# Redesigning a nanobody against a bacterial HTH arsR-type domain-containing protein

The target sequence: MHLITVKLEEVFQALADRTRIRIMRLLVDTGEEICLCELVDSLQELQYKLSRHLKTLRQAGLLTTIKDGRWLYHRLVTGSPTMGPLSDLIRSVPDEDDVFSGDLARFRERICLREDGRCRVGIQTSDLATGAR

The starting nanobody, numbered sequentially along its chain: EVQLVESGGGLVQAGGSLGLSCSASGLIFSENTMGWYRQAPGKQREFVARISTADFTHYADTVKGRFTISRDNAKNTVYLQMNSLKPEDTAVYYCSSRLNIINEYWGQGTLVTVSS

In silico complex, binder last:
Amino acid sequence: MHLITVKLEEVFQALADRTRIRIMRLLVDTGEEICLCELVDSLQELQYKLSRHLKTLRQAGLLTTIKDGRWLYHRLVTGSPTMGPLSDLIRSVPDEDDVFSGDLARFRERICLREDGRCRVGIQTSDLATGAR
Amino acid sequence: EVQLVESGGGLVQAGGSLGLSCSASGLIFSENTMGWYRQAPGKQREFVARISTADFTHYADTVKGRFTISRDNAKNTVYLQMNSLKPEDTAVYYCSSRLNIINEYWGQGTLVTVSS
Repeated sequence: MHLITVKLEEVFQALADRTRIRIMRLLVDTGEEICLCELVDSLQELQYKLSRHLKTLRQAGLLTTIKDGRWLYHRLVTGSPTMGPLSDLIRSVPDEDDVFSGDLARFRERICLREDGRCRVGIQTSDLATGAR
Repeated sequence: EVQLVESGGGLVQAGGSLGLSCSASGLIFSENTMGWYRQAPGKQREFVARISTADFTHYADTVKGRFTISRDNAKNTVYLQMNSLKPEDTAVYYCSSRLNIINEYWGQGTLVTVSS
């Protein structure tokens, strides 16, 4: 795992999207490593869209990925001097129409499917299932 | 050297309460997700509760509403408050510390016996 320093404007460009803010808010609020299937069930967004958003956030140095078997876990980058203040900003965003709280509530239900803290089942929302891991 | 030391186990009557604690050393506590697992004789170790670095908590269905996990980063300690105990809660309780999904440490366990 490498520590990556990117320009601040690239960070703000990566965050200029409602869905990417939702991903970041969930990661900040939970402090969890979250797999793609869990993000699909939590945000109720199509897998291919979330996969592209995760790539954008990772390329901006905001996320890292750890593989365990066939599962990829996404988490906030640590050790960056900008991540603390950025997380505080994300945490302070008003939750208009309960979008963030809805994401979190669905994640609380979804994370219960883990065994020994590890992902073991794919997407549970039937109309969004696309064979994600 | 990472060390996790559980304490607070013992014998308690059904319906009673017991508090467990786990002191951690040799790690950066605030960067680790802390958890409790338990193992009854002849059974696999099962998840009980965990608390993330952001104080996000998650519980097994069998303990929701009865057990509360908490952490004190200043004391490098995680706690498990167990209320409304049942004989089925009898087990060795293990503290866990997880830096990430593949780096996890375990304590030696503390026995909790709930008598009917």

All structures and binding effects described here were predicted by computation, not measured in a laboratory.

## S52->P/L99->R

We began with S52->P/L99->R. In the binder's CDR2, S52 hydrogen-bonded to the backbone of target T30 and rested against G31, while L99, in CDR3, made a backbone hydrogen bond to target R75.

What we saw was far looser predicted binding, with no reliable docking arrangement. Proline lacks serine's hydroxyl, and arginine would bring positive charge near R75, so either could have been responsible.

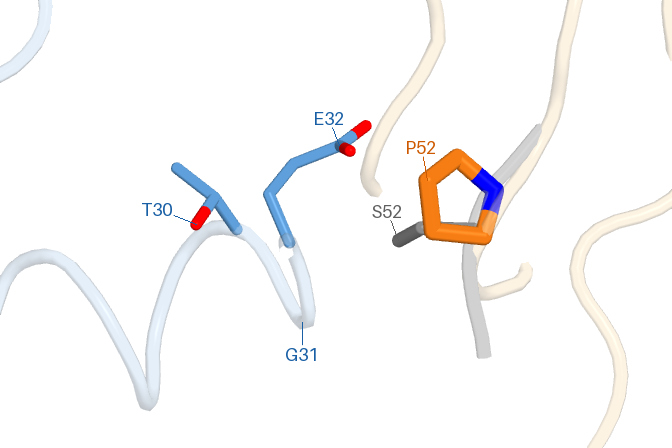
S52->P, overlaid on the parent's pose near target T30, G31 and E32, with the old side chain gray, the new one orange and target residues blue. These views use one predicted model apiece and draw its polar contacts as dashes; the text counts only contacts that most of the models share.

## I102->N

The binder's I102, in CDR3, lay against target I66 and D68. Swapped into the parent sequence, the best design so far, I102->N barely altered predicted binding, and we kept isoleucine.

Asparagine traded that packing for a hydrogen bond to the backbone of target K67, perhaps an even exchange.

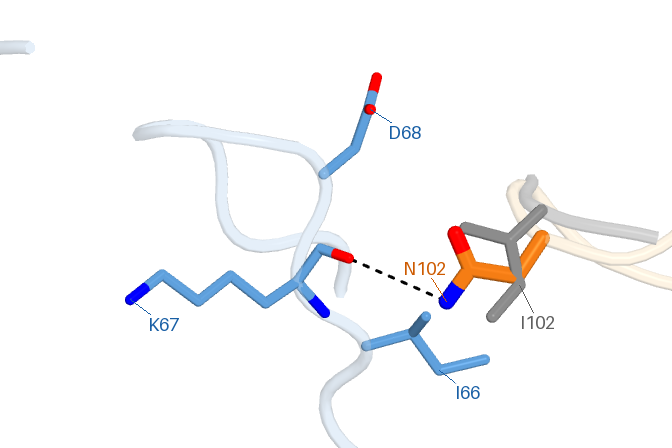
I102->N beside target I66, K67 and D68.

## A54->N/F56->H

Next we modeled A54->N/F56->H in CDR2. A54 only grazed target residues V28 through G31, whereas F56 nestled among target T30, E32, L104, F107 and R108.

The pair appeared to impair predicted binding severely, and no dependable pose emerged. Histidine may have been too small and polar for that partly hydrophobic patch, although asparagine could also have crowded its neighbors.

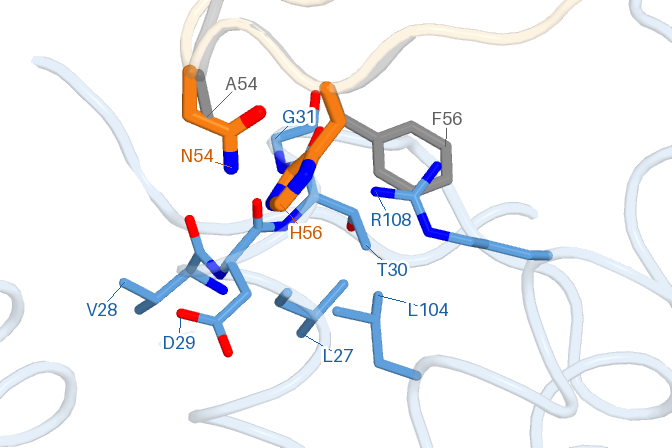
A54->N/F56->H, overlaid on the parent's pose near target V28 to G31, L104 and R108.

## R50->L

The binder's R50, also in CDR2, formed a salt bridge with target E32 while sitting near the like-charged R114. When we introduced R50->L, predicted binding became much looser.

This variant could not be placed on the target with confidence. Leucine offers a carboxylate no polar partner, which suggested that E32 needed one.

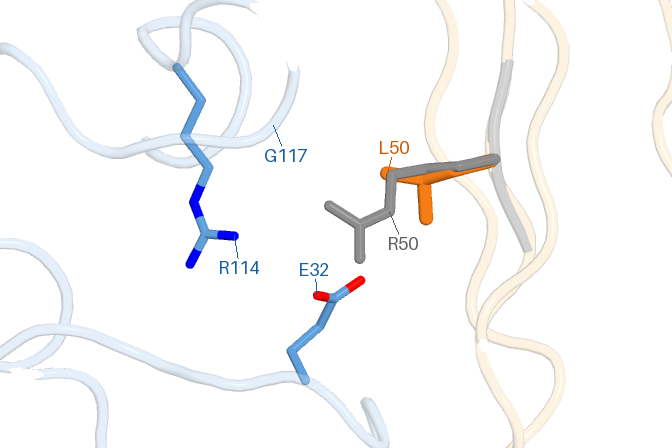
R50->L, overlaid on the parent's pose near target E32, R114 and G117.

## I102->M

I102->M replaced the binder isoleucine that touched target I66 and D68. The substitution left predicted binding essentially unchanged and was not retained.

Methionine kept only the D68 contact. Together with the asparagine result, this suggested a tolerant position.

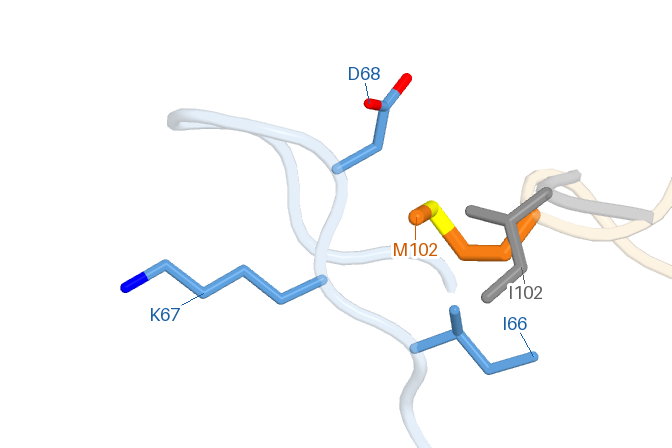
I102->M beside target I66, K67 and D68.

## S52->T/I102->T

We then modeled S52->T/I102->T, changing the binder's serine at target T30 and G31 and its isoleucine at I66 and D68. This appeared to enhance predicted binding, and the variant became the parent sequence.

T52 preserved the hydrogen bond to T30 and the G31 contact, and also reached E32. T102 merely brushed I66 and K67. Threonine's extra methyl group may have improved the fit at 52, but neither substitution was tested alone.

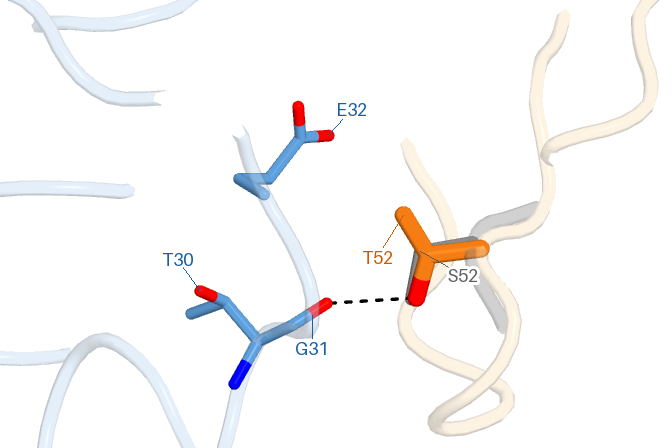
S52->T beside target T30, G31 and E32.

## T52->S/I101->F

T52->S/I101->F restored serine at the position touching target T30, G31 and E32, and enlarged a CDR3 residue. I101 had packed against target I66, D68, Y73 and R118, with backbone hydrogen bonds to E33 and R118. Predicted binding was far looser, so the parent stood.

S52 no longer reached E32. F101 still touched the target but lost its backbone hydrogen bonds, as did the binder's T57 with R108. The bulky ring may have displaced the loop, though the reversion could have contributed.

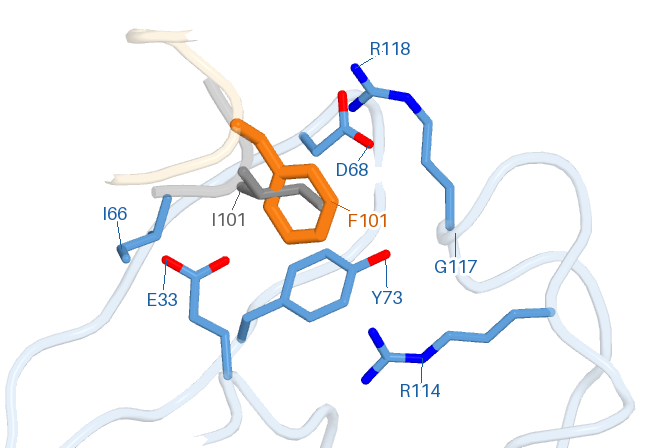
I101->F among target E33, I66, D68, Y73 and R118.

## E104->R

The binder's E104, in CDR3, formed a salt bridge with target R118. Swapped into the parent sequence, E104->R sharply impaired predicted binding and was set aside.

Arginine found a salt bridge with target D116 but sat near the positive R118, and the binder's R98 lost its hydrogen bond to the backbone of G117. In this parent, the new pairing apparently did not cover those costs.

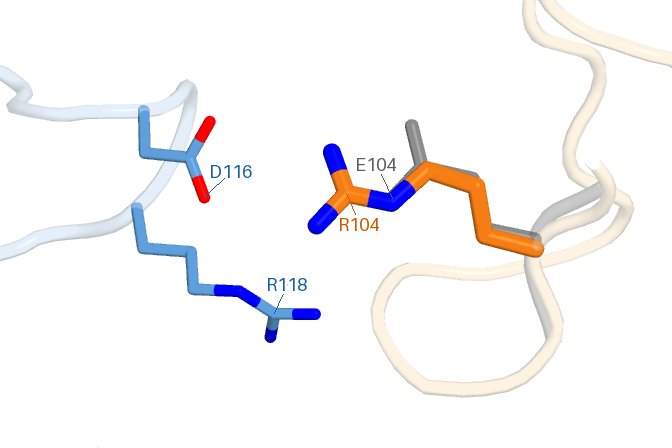
E104->R beside target D116 and R118.

## L99->I/N100->T

Our next variant was L99->I/N100->T, in CDR3, where L99 bonded through its backbone to target R75 and N100 leaned on target I66. Predicted binding appeared unaffected, and the parent stayed.

Both interactions survived, despite some reshuffling nearby. A backbone hydrogen bond needs no particular side chain, which may explain why the conservative change at 99 was tolerated.

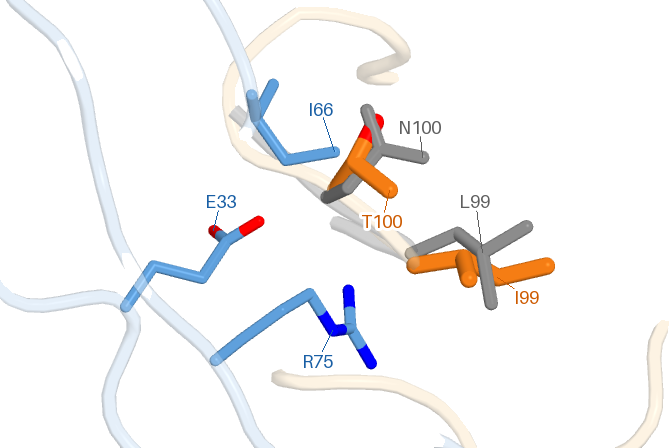
L99->I/N100->T near target E33, I66 and R75.

## E104->Y

E104->Y put a neutral aromatic in place of the binder glutamate paired with target R118. We saw looser predicted binding and kept glutamate.

Tyrosine only skimmed target D116, G117 and R118. It probably suffered from giving up a salt bridge without forming another.

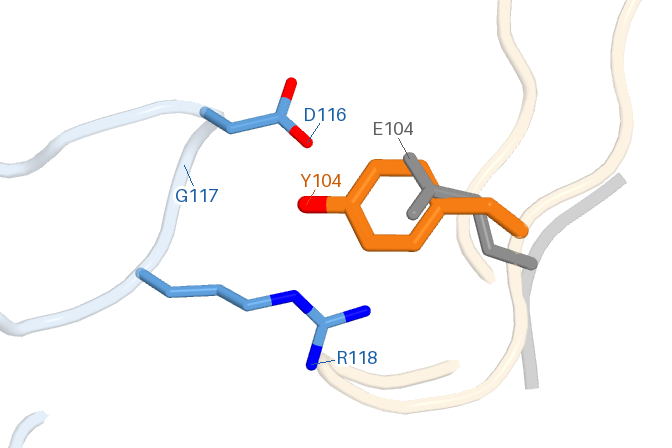
E104->Y beside target D116, G117 and R118.

## T57->D

The binder's T57, in CDR2, made a backbone hydrogen bond to target R108. T57->D made little difference to predicted binding and was not carried forward.

Aspartate kept that bond but formed no salt bridge with R108, so its charge apparently added little.

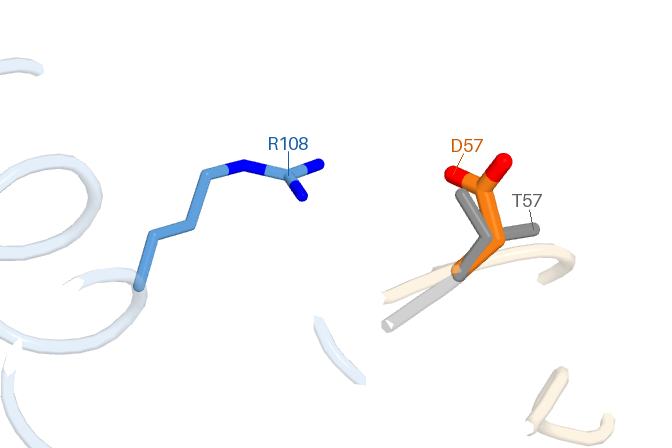
T57->D beside target R108.

## F56->D/H58->T

We modeled F56->D/H58->T, replacing two CDR2 rings. F56 occupied the patch around target L104 and F107, and H58 lay against target I111 and C112. Predicted binding appeared drastically impaired.

No credible pose was found. Small polar side chains would presumably leave this hydrophobic surface poorly covered, though we could not divide the blame between them.

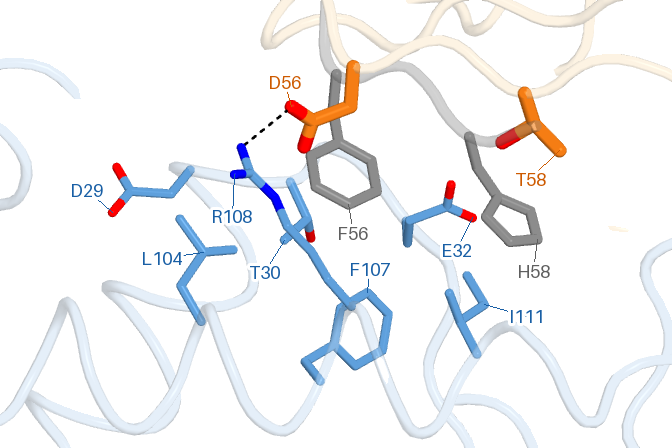
F56->D/H58->T, overlaid on the parent's pose near target L104, F107, R108 and I111.

## F56->Y/T57->N

F56->Y/T57->N added a hydroxyl to the ring in that same patch and replaced the threonine whose backbone bonded to target R108. We saw far looser predicted binding and kept the parent.

Y56 hydrogen-bonded to R108 but lost touch with target E32 and F107, while N57 made no consistent contact. The hydroxyl may have shifted the ring, or asparagine may have reshaped the backbone.

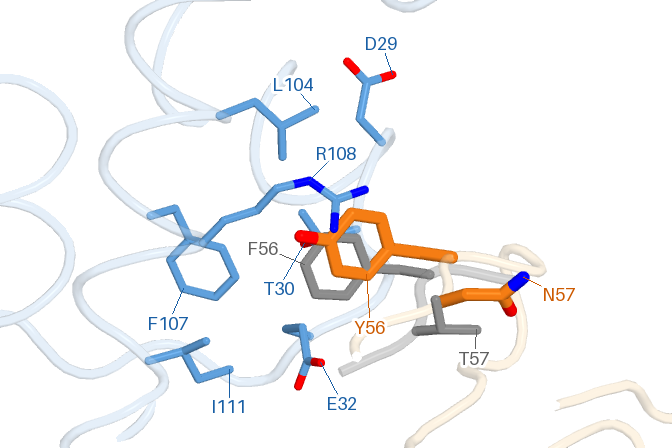
F56->Y/T57->N near target T30, E32, L104, F107 and R108.

## R50->Q/H58->W

The binder's R50 paired with target E32 close to R114, and H58 touched target I111 and C112. Swapped into the parent sequence, R50->Q/H58->W boosted predicted binding, and we carried both forward.

Q50 hydrogen-bonded to E32, a role leucine could not fill, without putting positive charge near R114. W58 spread across I111, C112, R114 and G117, and the binder's R98 gained a salt bridge with target E33. Reduced repulsion and broader packing were both plausible reasons.

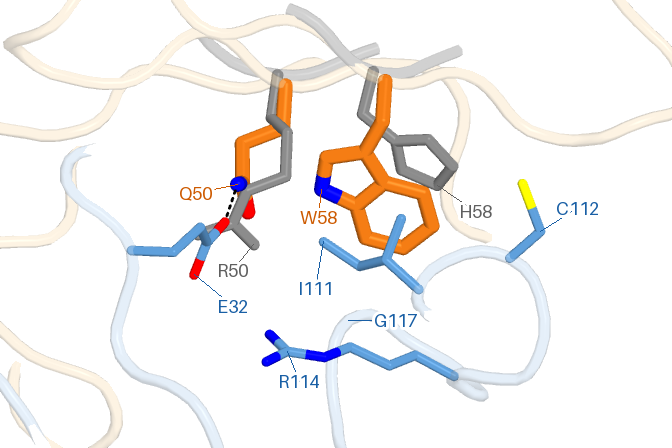
R50->Q/H58->W among target E32, I111, C112, R114 and G117.

## E104->R

With Q50 and W58 in place, we modeled E104->R, again replacing the binder's salt bridge partner for target R118. It appeared to enhance predicted binding, and the variant became the parent sequence.

R104 remained near R118, but now added a hydrogen bond to the backbone of target D116 alongside its salt bridge to that residue. The same substitution had been strongly unfavorable earlier. Perhaps removing R50 made another positive charge tolerable, or the altered CDR2 allowed a better approach to D116. The contacts did not settle this.

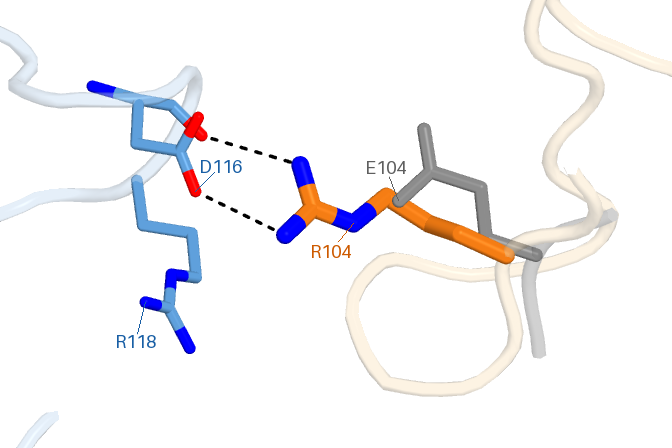
E104->R beside target D116 and R118.

## The resulting design and the target's preferences

The best design combined R50->Q/S52->T/H58->W/I102->T/E104->R. It had a confidently modeled interface and was predicted to bind far better than the starting nanobody.

Its sequence: EVQLVESGGGLVQAGGSLGLSCSASGLIFSENTMGWYRQAPGKQREFVAQITTADFTWYADTVKGRFTISRDNAKNTVYLQMNSLKPEDTAVYYCSSRLNITNRYWGQGTLVTVSS

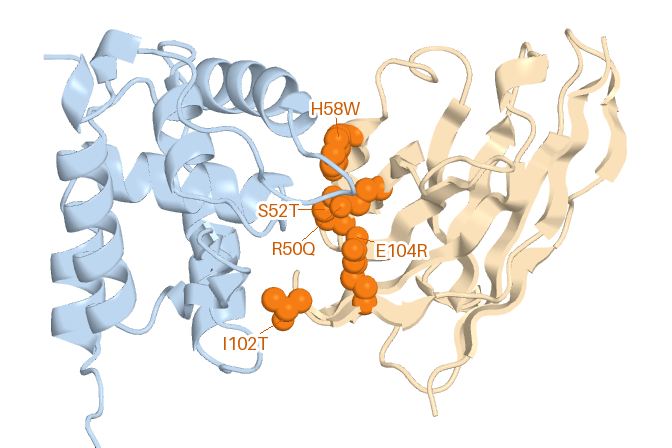
The whole final complex, with the target pale blue, the binder pale orange and side chains that differ from the start as orange spheres.

In CDR2, the predictions favored phenylalanine at 56 against target L104 and F107, and tryptophan at 58 over I111 and C112. They also favored a small hydroxyl-bearing residue at 52 for the T30 backbone and a polar partner at 50 for E32. Threonine and glutamine filled those roles, although each arrived with another substitution.

In CDR3, the favored design held target E32 and E33 with R98 and packed I101 against Y73. Position 104 did best with a salt bridge, its preferred charge depending on the rest of the binder. Here R104 engaged target D116, as did framework residues Y37 and R45. Backbone hydrogen bonds from binder positions 57, 99 and 101 anchored the loops, while 102 accepted varied side chains.

The predictions argued against leucine at 50 and tyrosine at 104. From paired substitutions only, they also cautioned against replacing F56, or using proline at 52, asparagine at 57, arginine at 99 or phenylalanine at 101.